# A nanobody against a death-on-curing family toxin

The surface covered by this nanobody combined helical faces, the edge of a strand and the arginine-bearing tail of a bacterial type II toxin-antitoxin protein, a toxin of the death-on-curing family.

Target sequence: MSRGPRWIPLQAVIDLQQEQIAEHGGLPGVQQPGGLEAALARPRQLQAYGNKPDLCALAAAYAWGISKNHPFVDGNKRMALLAIYVFLGLNGWHLDAREEEAFRVIMALAEGGLDEDELAAWIRANSLKATRR

Starting nanobody: EVQLVESGGGLVQPGGSLRLSCAASGYTLILLFIGWYRQAPGKGREFVAAIDLVGDTDYADSVKGRFTISRDNSKNTVYLQMNSLRAEDTAVYYCAAKLILNRGYDYWGQGTQVTVSS

Backbone model:
Amino acid sequence: MSRGPRWIPLQAVIDLQQEQIAEHGGLPGVQQPGGLEAALARPRQLQAYGNKPDLCALAAAYAWGISKNHPFVDGNKRMALLAIYVFLGLNGWHLDAREEEAFRVIMALAEGGLDEDELAAWIRANSLKATRR
Amino acid sequence: EVQLVESGGGLVQPGGSLRLSCAASGYTLILLFIGWYRQAPGKGREFVAAIDLVGDTDYADSVKGRFTISRDNSKNTVYLQMNSLRAEDTAVYYCAAKLILNRGYDYWGQGTQVTVSS
Repeated sequence: MSRGPRWIPLQAVIDLQQEQIAEHGGLPGVQQPGGLEAALARPRQLQAYGNKPDLCALAAAYAWGISKNHPFVDGNKRMALLAIYVFLGLNGWHLDAREEEAFRVIMALAEGGLDEDELAAWIRANSLKATRR
Repeated sequence: EVQLVESGGGLVQPGGSLRLSCAASGYTLILLFIGWYRQAPGKGREFVAAIDLVGDTDYADSVKGRFTISRDNSKNTVYLQMNSLRAEDTAVYYCAAKLILNRGYDYWGQGTQVTVSS
């Protein structure tokens, strides 16, 4: 039997945010810990209660939750994008999109110009298989 | 820029054991996978073992049950414990890493020689 999805650990997201702040500037930290926990739980809830979401839908749920809950002091849009990369990578896929385009898509999500299903479709159209080996 | 430095290679008799280390430094993003490949004389590189950022492991069939990969995040170091070594395990062993933004293993060490011989 195949495994279920490999979920992003809370500590990995926290560590990644600190690295992003160190590289790009801003203030490190989680301003809304409950909001972060809820954002990370959203894909698990979609898996448990949804209509058999694929990995791309689950990745979109991560990004949507981080974008809407705004759990970090700074870097929430970048963290939403990086959550897509981490989740897909743990699960054998890679988001293969130009960096500028990927960030514009996340900006549109944050501004309400793109919904979660549209994000999932964009992820699906731009993902490639990327095995462990 | 990620740098990988292997150590622990050497000469060992068949049935013996050896422990390889890979120290990672210089990266600015979380390592998604880090692992080991090997290359025997006259052959291509082959996958040996890898460990991901959540601790899950993957092994080539030829080494399952004999080799164990582990990670010490406090030291940014990955280990390969090699037991029950055989002549066919003789190779240069390379540490390799895949970052979250990369599709493949883009970072490689210079390699460490493992020789299993009487």

All structures and binding outcomes were computed, not measured. Numbering runs sequentially along each chain rather than by an antibody scheme. Each step made replacements in the parent, the best binder up to that point.

## F33L and L53H

Binder F33 lay against target R132, and binder L53 against target V86. In short, F33L with L53H likely meant much worse binding. The variant could not be placed reliably, so the loss could not be traced to either replacement. The parent was kept.

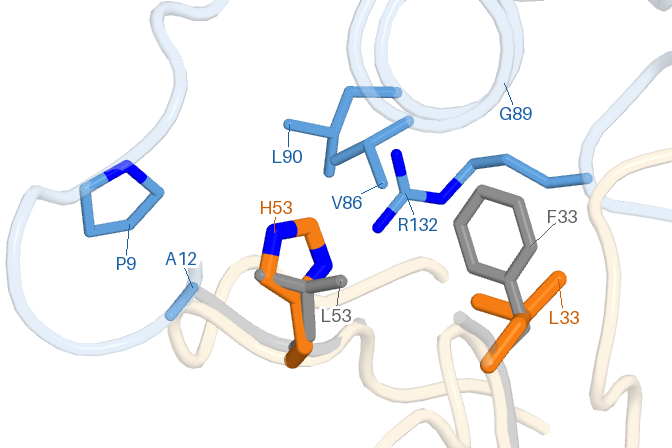
F33L and L53H laid onto the parent's pose near target V86 and R132, with old side chains gray, new ones orange and target residues blue. Dashes in these pictures mark polar contacts in a single prediction; only those that persist from model to model count as bonds in the text.

## N102Y

N102, in the binder's CDR3, only grazed target H94. Given N102Y, the nanobody was expected to bind less well. Tyrosine made equally scant contact, leaving the decline unexplained, and was not retained.

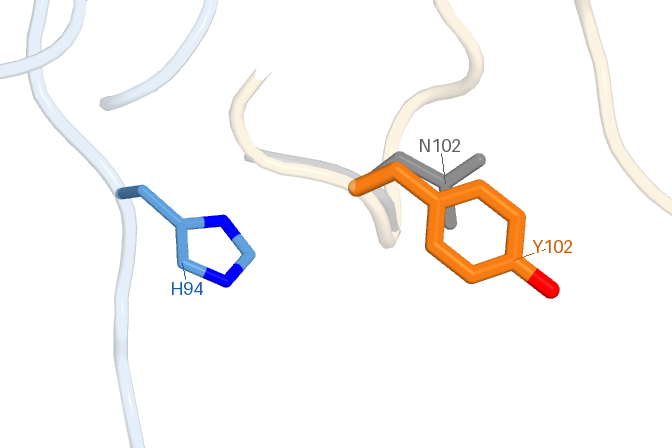
N102Y beside target H94.

## D56A and Y59R

Binder D56 formed a salt bridge with target R6, while the backbone of binder Y59 hydrogen-bonded to target R133. With D56A and Y59R in place, the parent remained the better predicted binder. The backbone bond survived, but alanine hardly reached R6. The lost charge pair was a plausible cause, although neither replacement was tested alone.

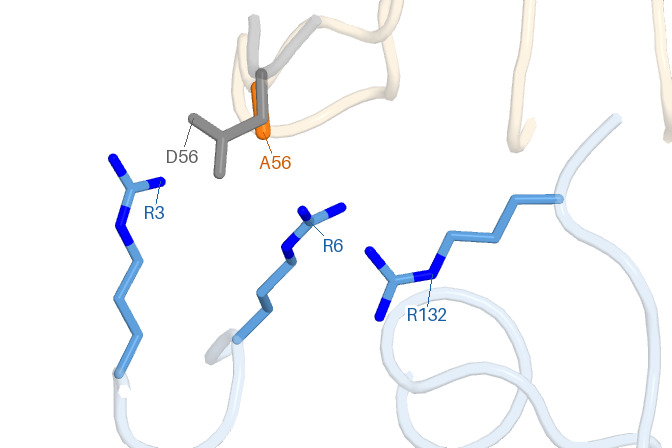
D56A near target R3, R6 and R132.

## Y27R and I30Q

In CDR1, Y27 brushed target E19, while I30 rested against target L16 and E19 and bonded to E19 through its backbone. Y27R with I30Q enhanced predicted binding, and the variant became the parent.

R27 formed a salt bridge with target E23, Q30 stayed against E19, and binder I100 gained contact with target Y85. A positive charge and a polar amide probably suited this acidic helix, though their contributions could not be separated.

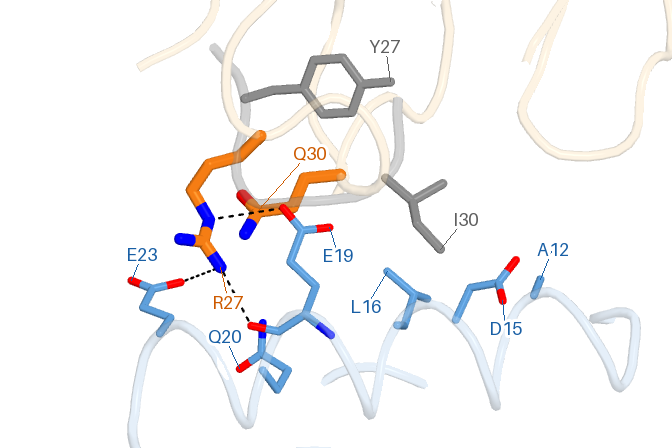
Y27R and I30Q near target L16, E19 and E23.

## V54A

V54, in CDR2, sat against target P9 and L90. The verdict on V54A was likely better binding, and it was carried forward. Alanine preserved both contacts, while binder D56 lost its packing against target R6 but kept the salt bridge. The contacts did not explain the gain, though a smaller side chain may have fitted a tight space more easily.

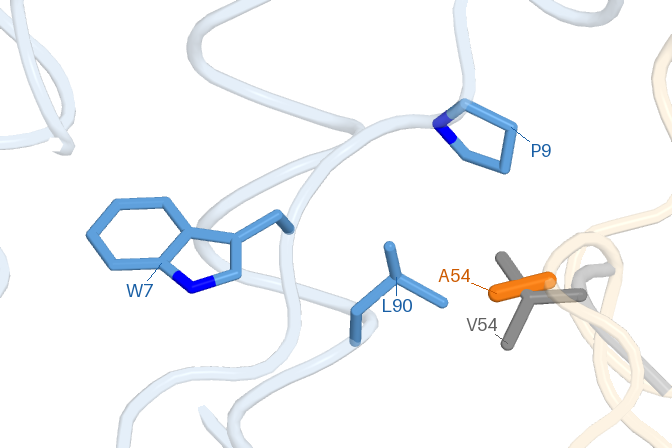
V54A near target W7, P9 and L90.

## F33W and A54Y

Binder F33 contacted target R132, and binder A54 touched target P9 and L90. Given F33W and A54Y, the nanobody was predicted to bind far worse, so both were dropped.

W33 still met R132, but Y54 kept only L90. Binder D52 lost its hold on L90 and R132, and binder L53 left target V86, although binder D56 gained a salt bridge with target R3. Added bulk at either position may have displaced CDR2.

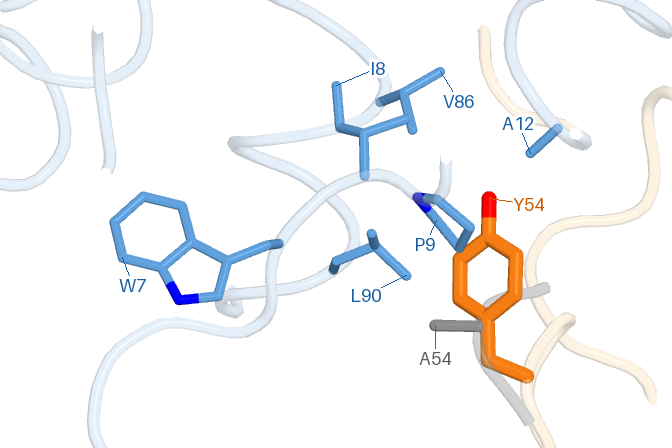
A54Y near target P9, V86 and L90.

## K98E and Y105W

Binder K98 hydrogen-bonded to the backbone of target T131. Binder Y105 bonded to that of target R132 and lay along R133. Once K98E and Y105W were made, the parent was by far the better predicted binder and was kept.

E98 paired with R132, but binder D52 lost its own salt bridge to that arginine. W105 kept the backbone bond without the R133 packing, and binder Y59 also released R133. Small gains at target E19 and R6 evidently did not compensate. The new glutamate may merely have competed for an arginine that already had a partner.

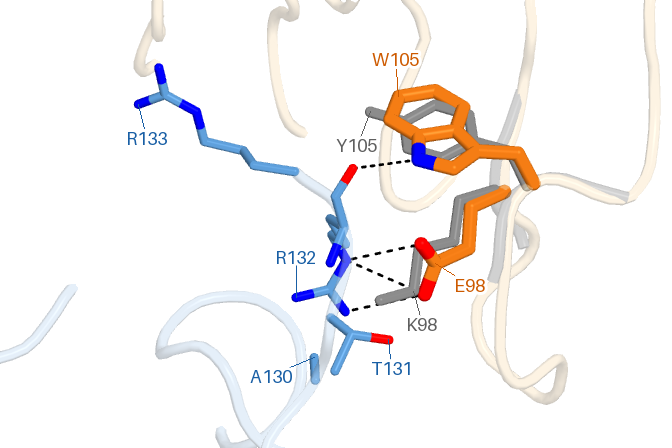
K98E and Y105W near target T131, R132 and R133.

## Q30A and F33Y

Binder Q30 touched and hydrogen-bonded to target E19, while binder F33 lay against target R132. Q30A with F33Y diminished predicted binding, and the parent stood.

Y33 kept R132 and added hydrogen bonds to the backbone of target G89 and L90, but A30 only skimmed target L16. Losing E19 may have outweighed the new bonds, though the tyrosine could have carried a cost of its own.

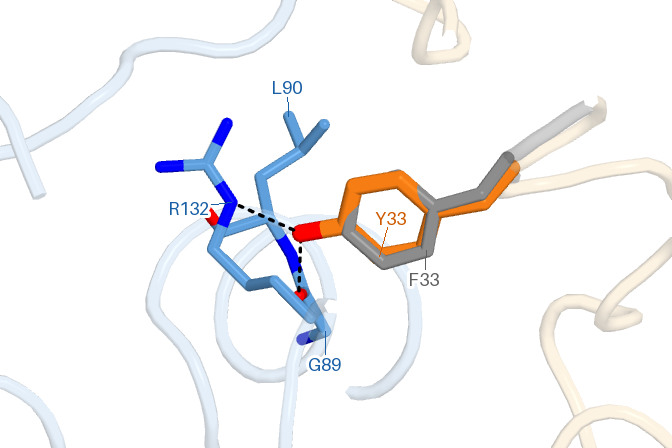
F33Y near target G89, L90 and R132.

## L53W and I100L

Binder L53 nestled among target P9, A12 and V86, and binder I100 among target L16, Y85 and V86. For L53W with I100L, the forecast was much worse binding, and neither was kept. No dependable complex emerged. Tryptophan's bulk or leucine's different branching may have spoiled the fit to this hydrophobic patch.

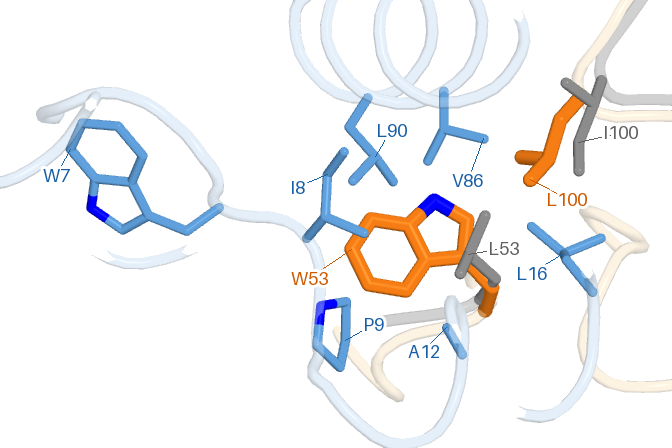
L53W and I100L laid onto the parent's pose near target P9, A12, L16 and V86.

## D52N and Y105F

Binder D52 touched target L90 and formed a salt bridge with target R132, whose backbone bonded to binder Y105. Carrying D52N and Y105F, the nanobody was expected to bind far worse, and the parent stayed.

The pose shifted: N52 only brushed target G92 and A130, and F105 found no lasting contact. Binder L29 and Q30 left target E19, and binder Y37 lost its bond to target R133. Removing a charge and a hydroxyl together probably loosened the grip on the tail.

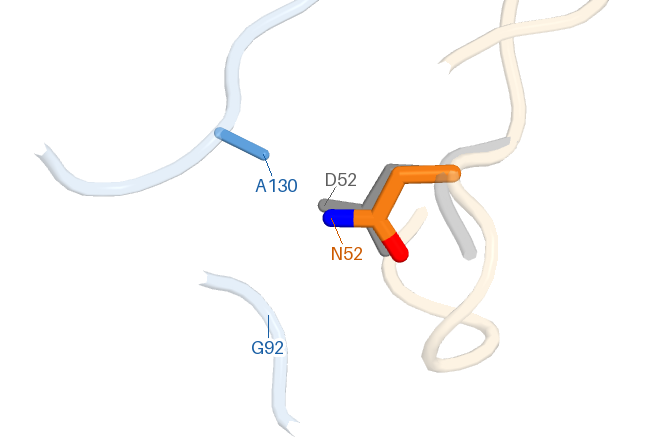
D52N near target G92 and A130, with the parent laid onto the new pose.

## D52Y

In the parent, D52 lay against target L90 and paired with target R132. D52Y left the parent a far better predicted binder and was discarded. The variant's placement was uncertain, but this single replacement suggested that the site needed aspartate's charge, its compactness or both.

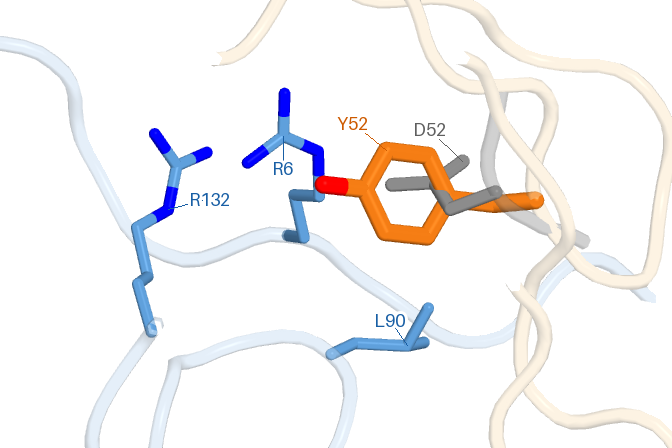
D52Y near target R6, L90 and R132.

## F33Y and I100Q

Binder F33 met target R132, and binder I100 covered target L16, Y85 and V86. Predicted binding was greatly diminished by F33Y with I100Q, and both were dropped. No trustworthy pose was found. Since F33Y had earlier allowed a defined complex, suspicion fell on the polar glutamine facing a nonpolar patch, without proof.

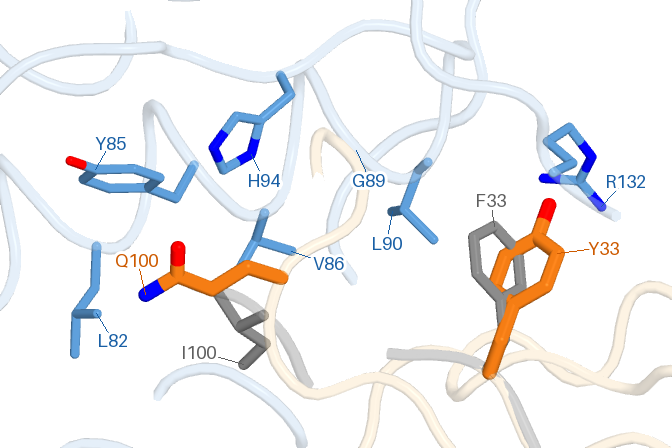
F33Y and I100Q laid onto the parent's pose near target Y85, V86, L90 and R132.

## D52Y and N102L

Binder D52 held target L90 and R132, whereas binder N102 scarcely reached target H94. In brief, D52Y with N102L likely meant far worse binding, leaving the parent in place. The binder's position was unresolved. D52Y alone had done the same, so N102L evidently offered no rescue.

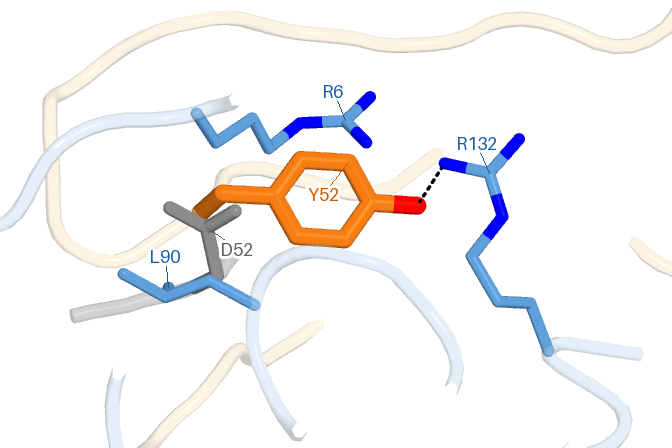
D52Y near target R6, L90 and R132.

## L29I and Y59S

Binder L29 rested on target D15 and E19, and the backbone of binder Y59 bonded to target R133. With L29I and Y59S, the nanobody was predicted to bind far worse, and neither was adopted. Without a credible pose, the contacts offered no explanation.

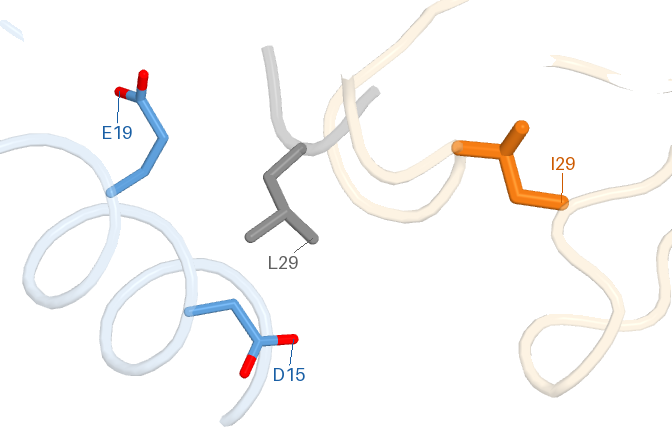
L29I laid onto the parent's pose near target D15 and E19.

## L101Q and N102R

Binder L101 leaned on target L82 and Y85, while binder N102 grazed target H94. With L101Q and N102R, the variant roughly matched the parent in predicted binding but did not succeed it. Glutamine kept both contacts, and arginine remained marginal. Reach may have mattered more than hydrophobicity at position 101.

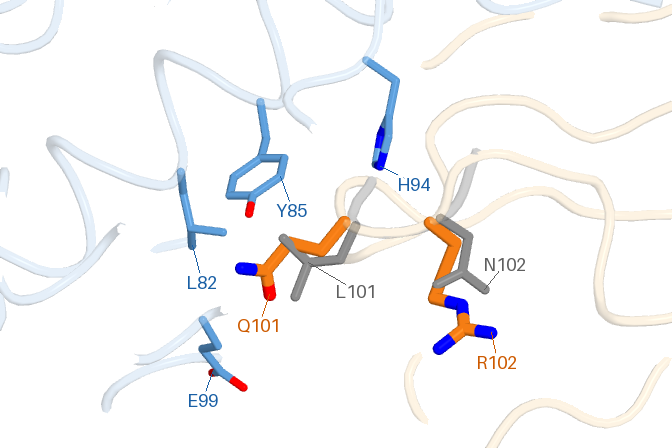
L101Q and N102R near target L82, Y85 and H94.

## L101A and N102L

Binder L101 again began against target L82 and Y85, with binder N102 just reaching target H94. L101A with N102L lowered predicted binding, and the parent was retained. A101 lost L82 and only skimmed Y85 and H94, while L102 stayed peripheral. Alanine was probably too short, although position 102 could have contributed, since N102Y alone had been unfavorable.

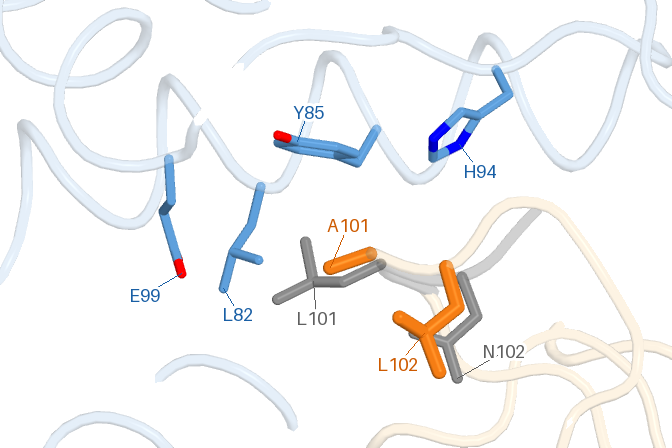
L101A and N102L near target L82, Y85 and H94.

## What the target wanted from a binder

The best design carried Y27R, I30Q and V54A. It had a confidently modelled interface and was predicted to bind far better than the starting nanobody.

Final nanobody: EVQLVESGGGLVQPGGSLRLSCAASGRTLQLLFIGWYRQAPGKGREFVAAIDLAGDTDYADSVKGRFTISRDNSKNTVYLQMNSLRAEDTAVYYCAAKLILNRGYDYWGQGTQVTVSS

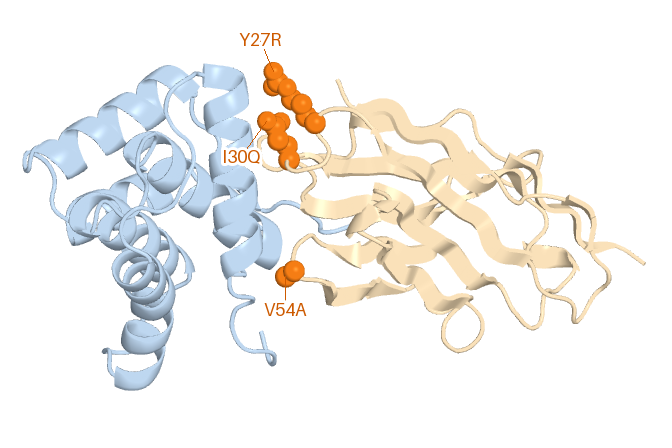
The whole final complex, with the target pale blue, the binder pale orange and side chains differing from the start as orange spheres.

The predictions favored complementary charge at both ends of the site. Binder R27 and Q30 met the target's acidic E23 and E19, with L29 alongside. Binder aspartates D52, D56 and D58 paired with target R132, R6 and R133, respectively, and every variant lacking D52 fared far worse. Binder F33 and F47 lay against the tail arginines, while Y37, K98, R103 and Y105 bonded to the tail's backbone.

Across the target's hydrophobic patch of P9, L16, V86 and L90, the predictions favored modest aliphatic side chains: binder L53, I100 and a small A54. Binder position 101 appeared to need the length of leucine or glutamine to reach target L82 and Y85, whereas no replacement at 102 brought a gain.

The predictions argued against bulky rings at binder positions 52 to 54, a polar residue at 100, and trading away established bonds to the tail, although much of that evidence came from paired replacements.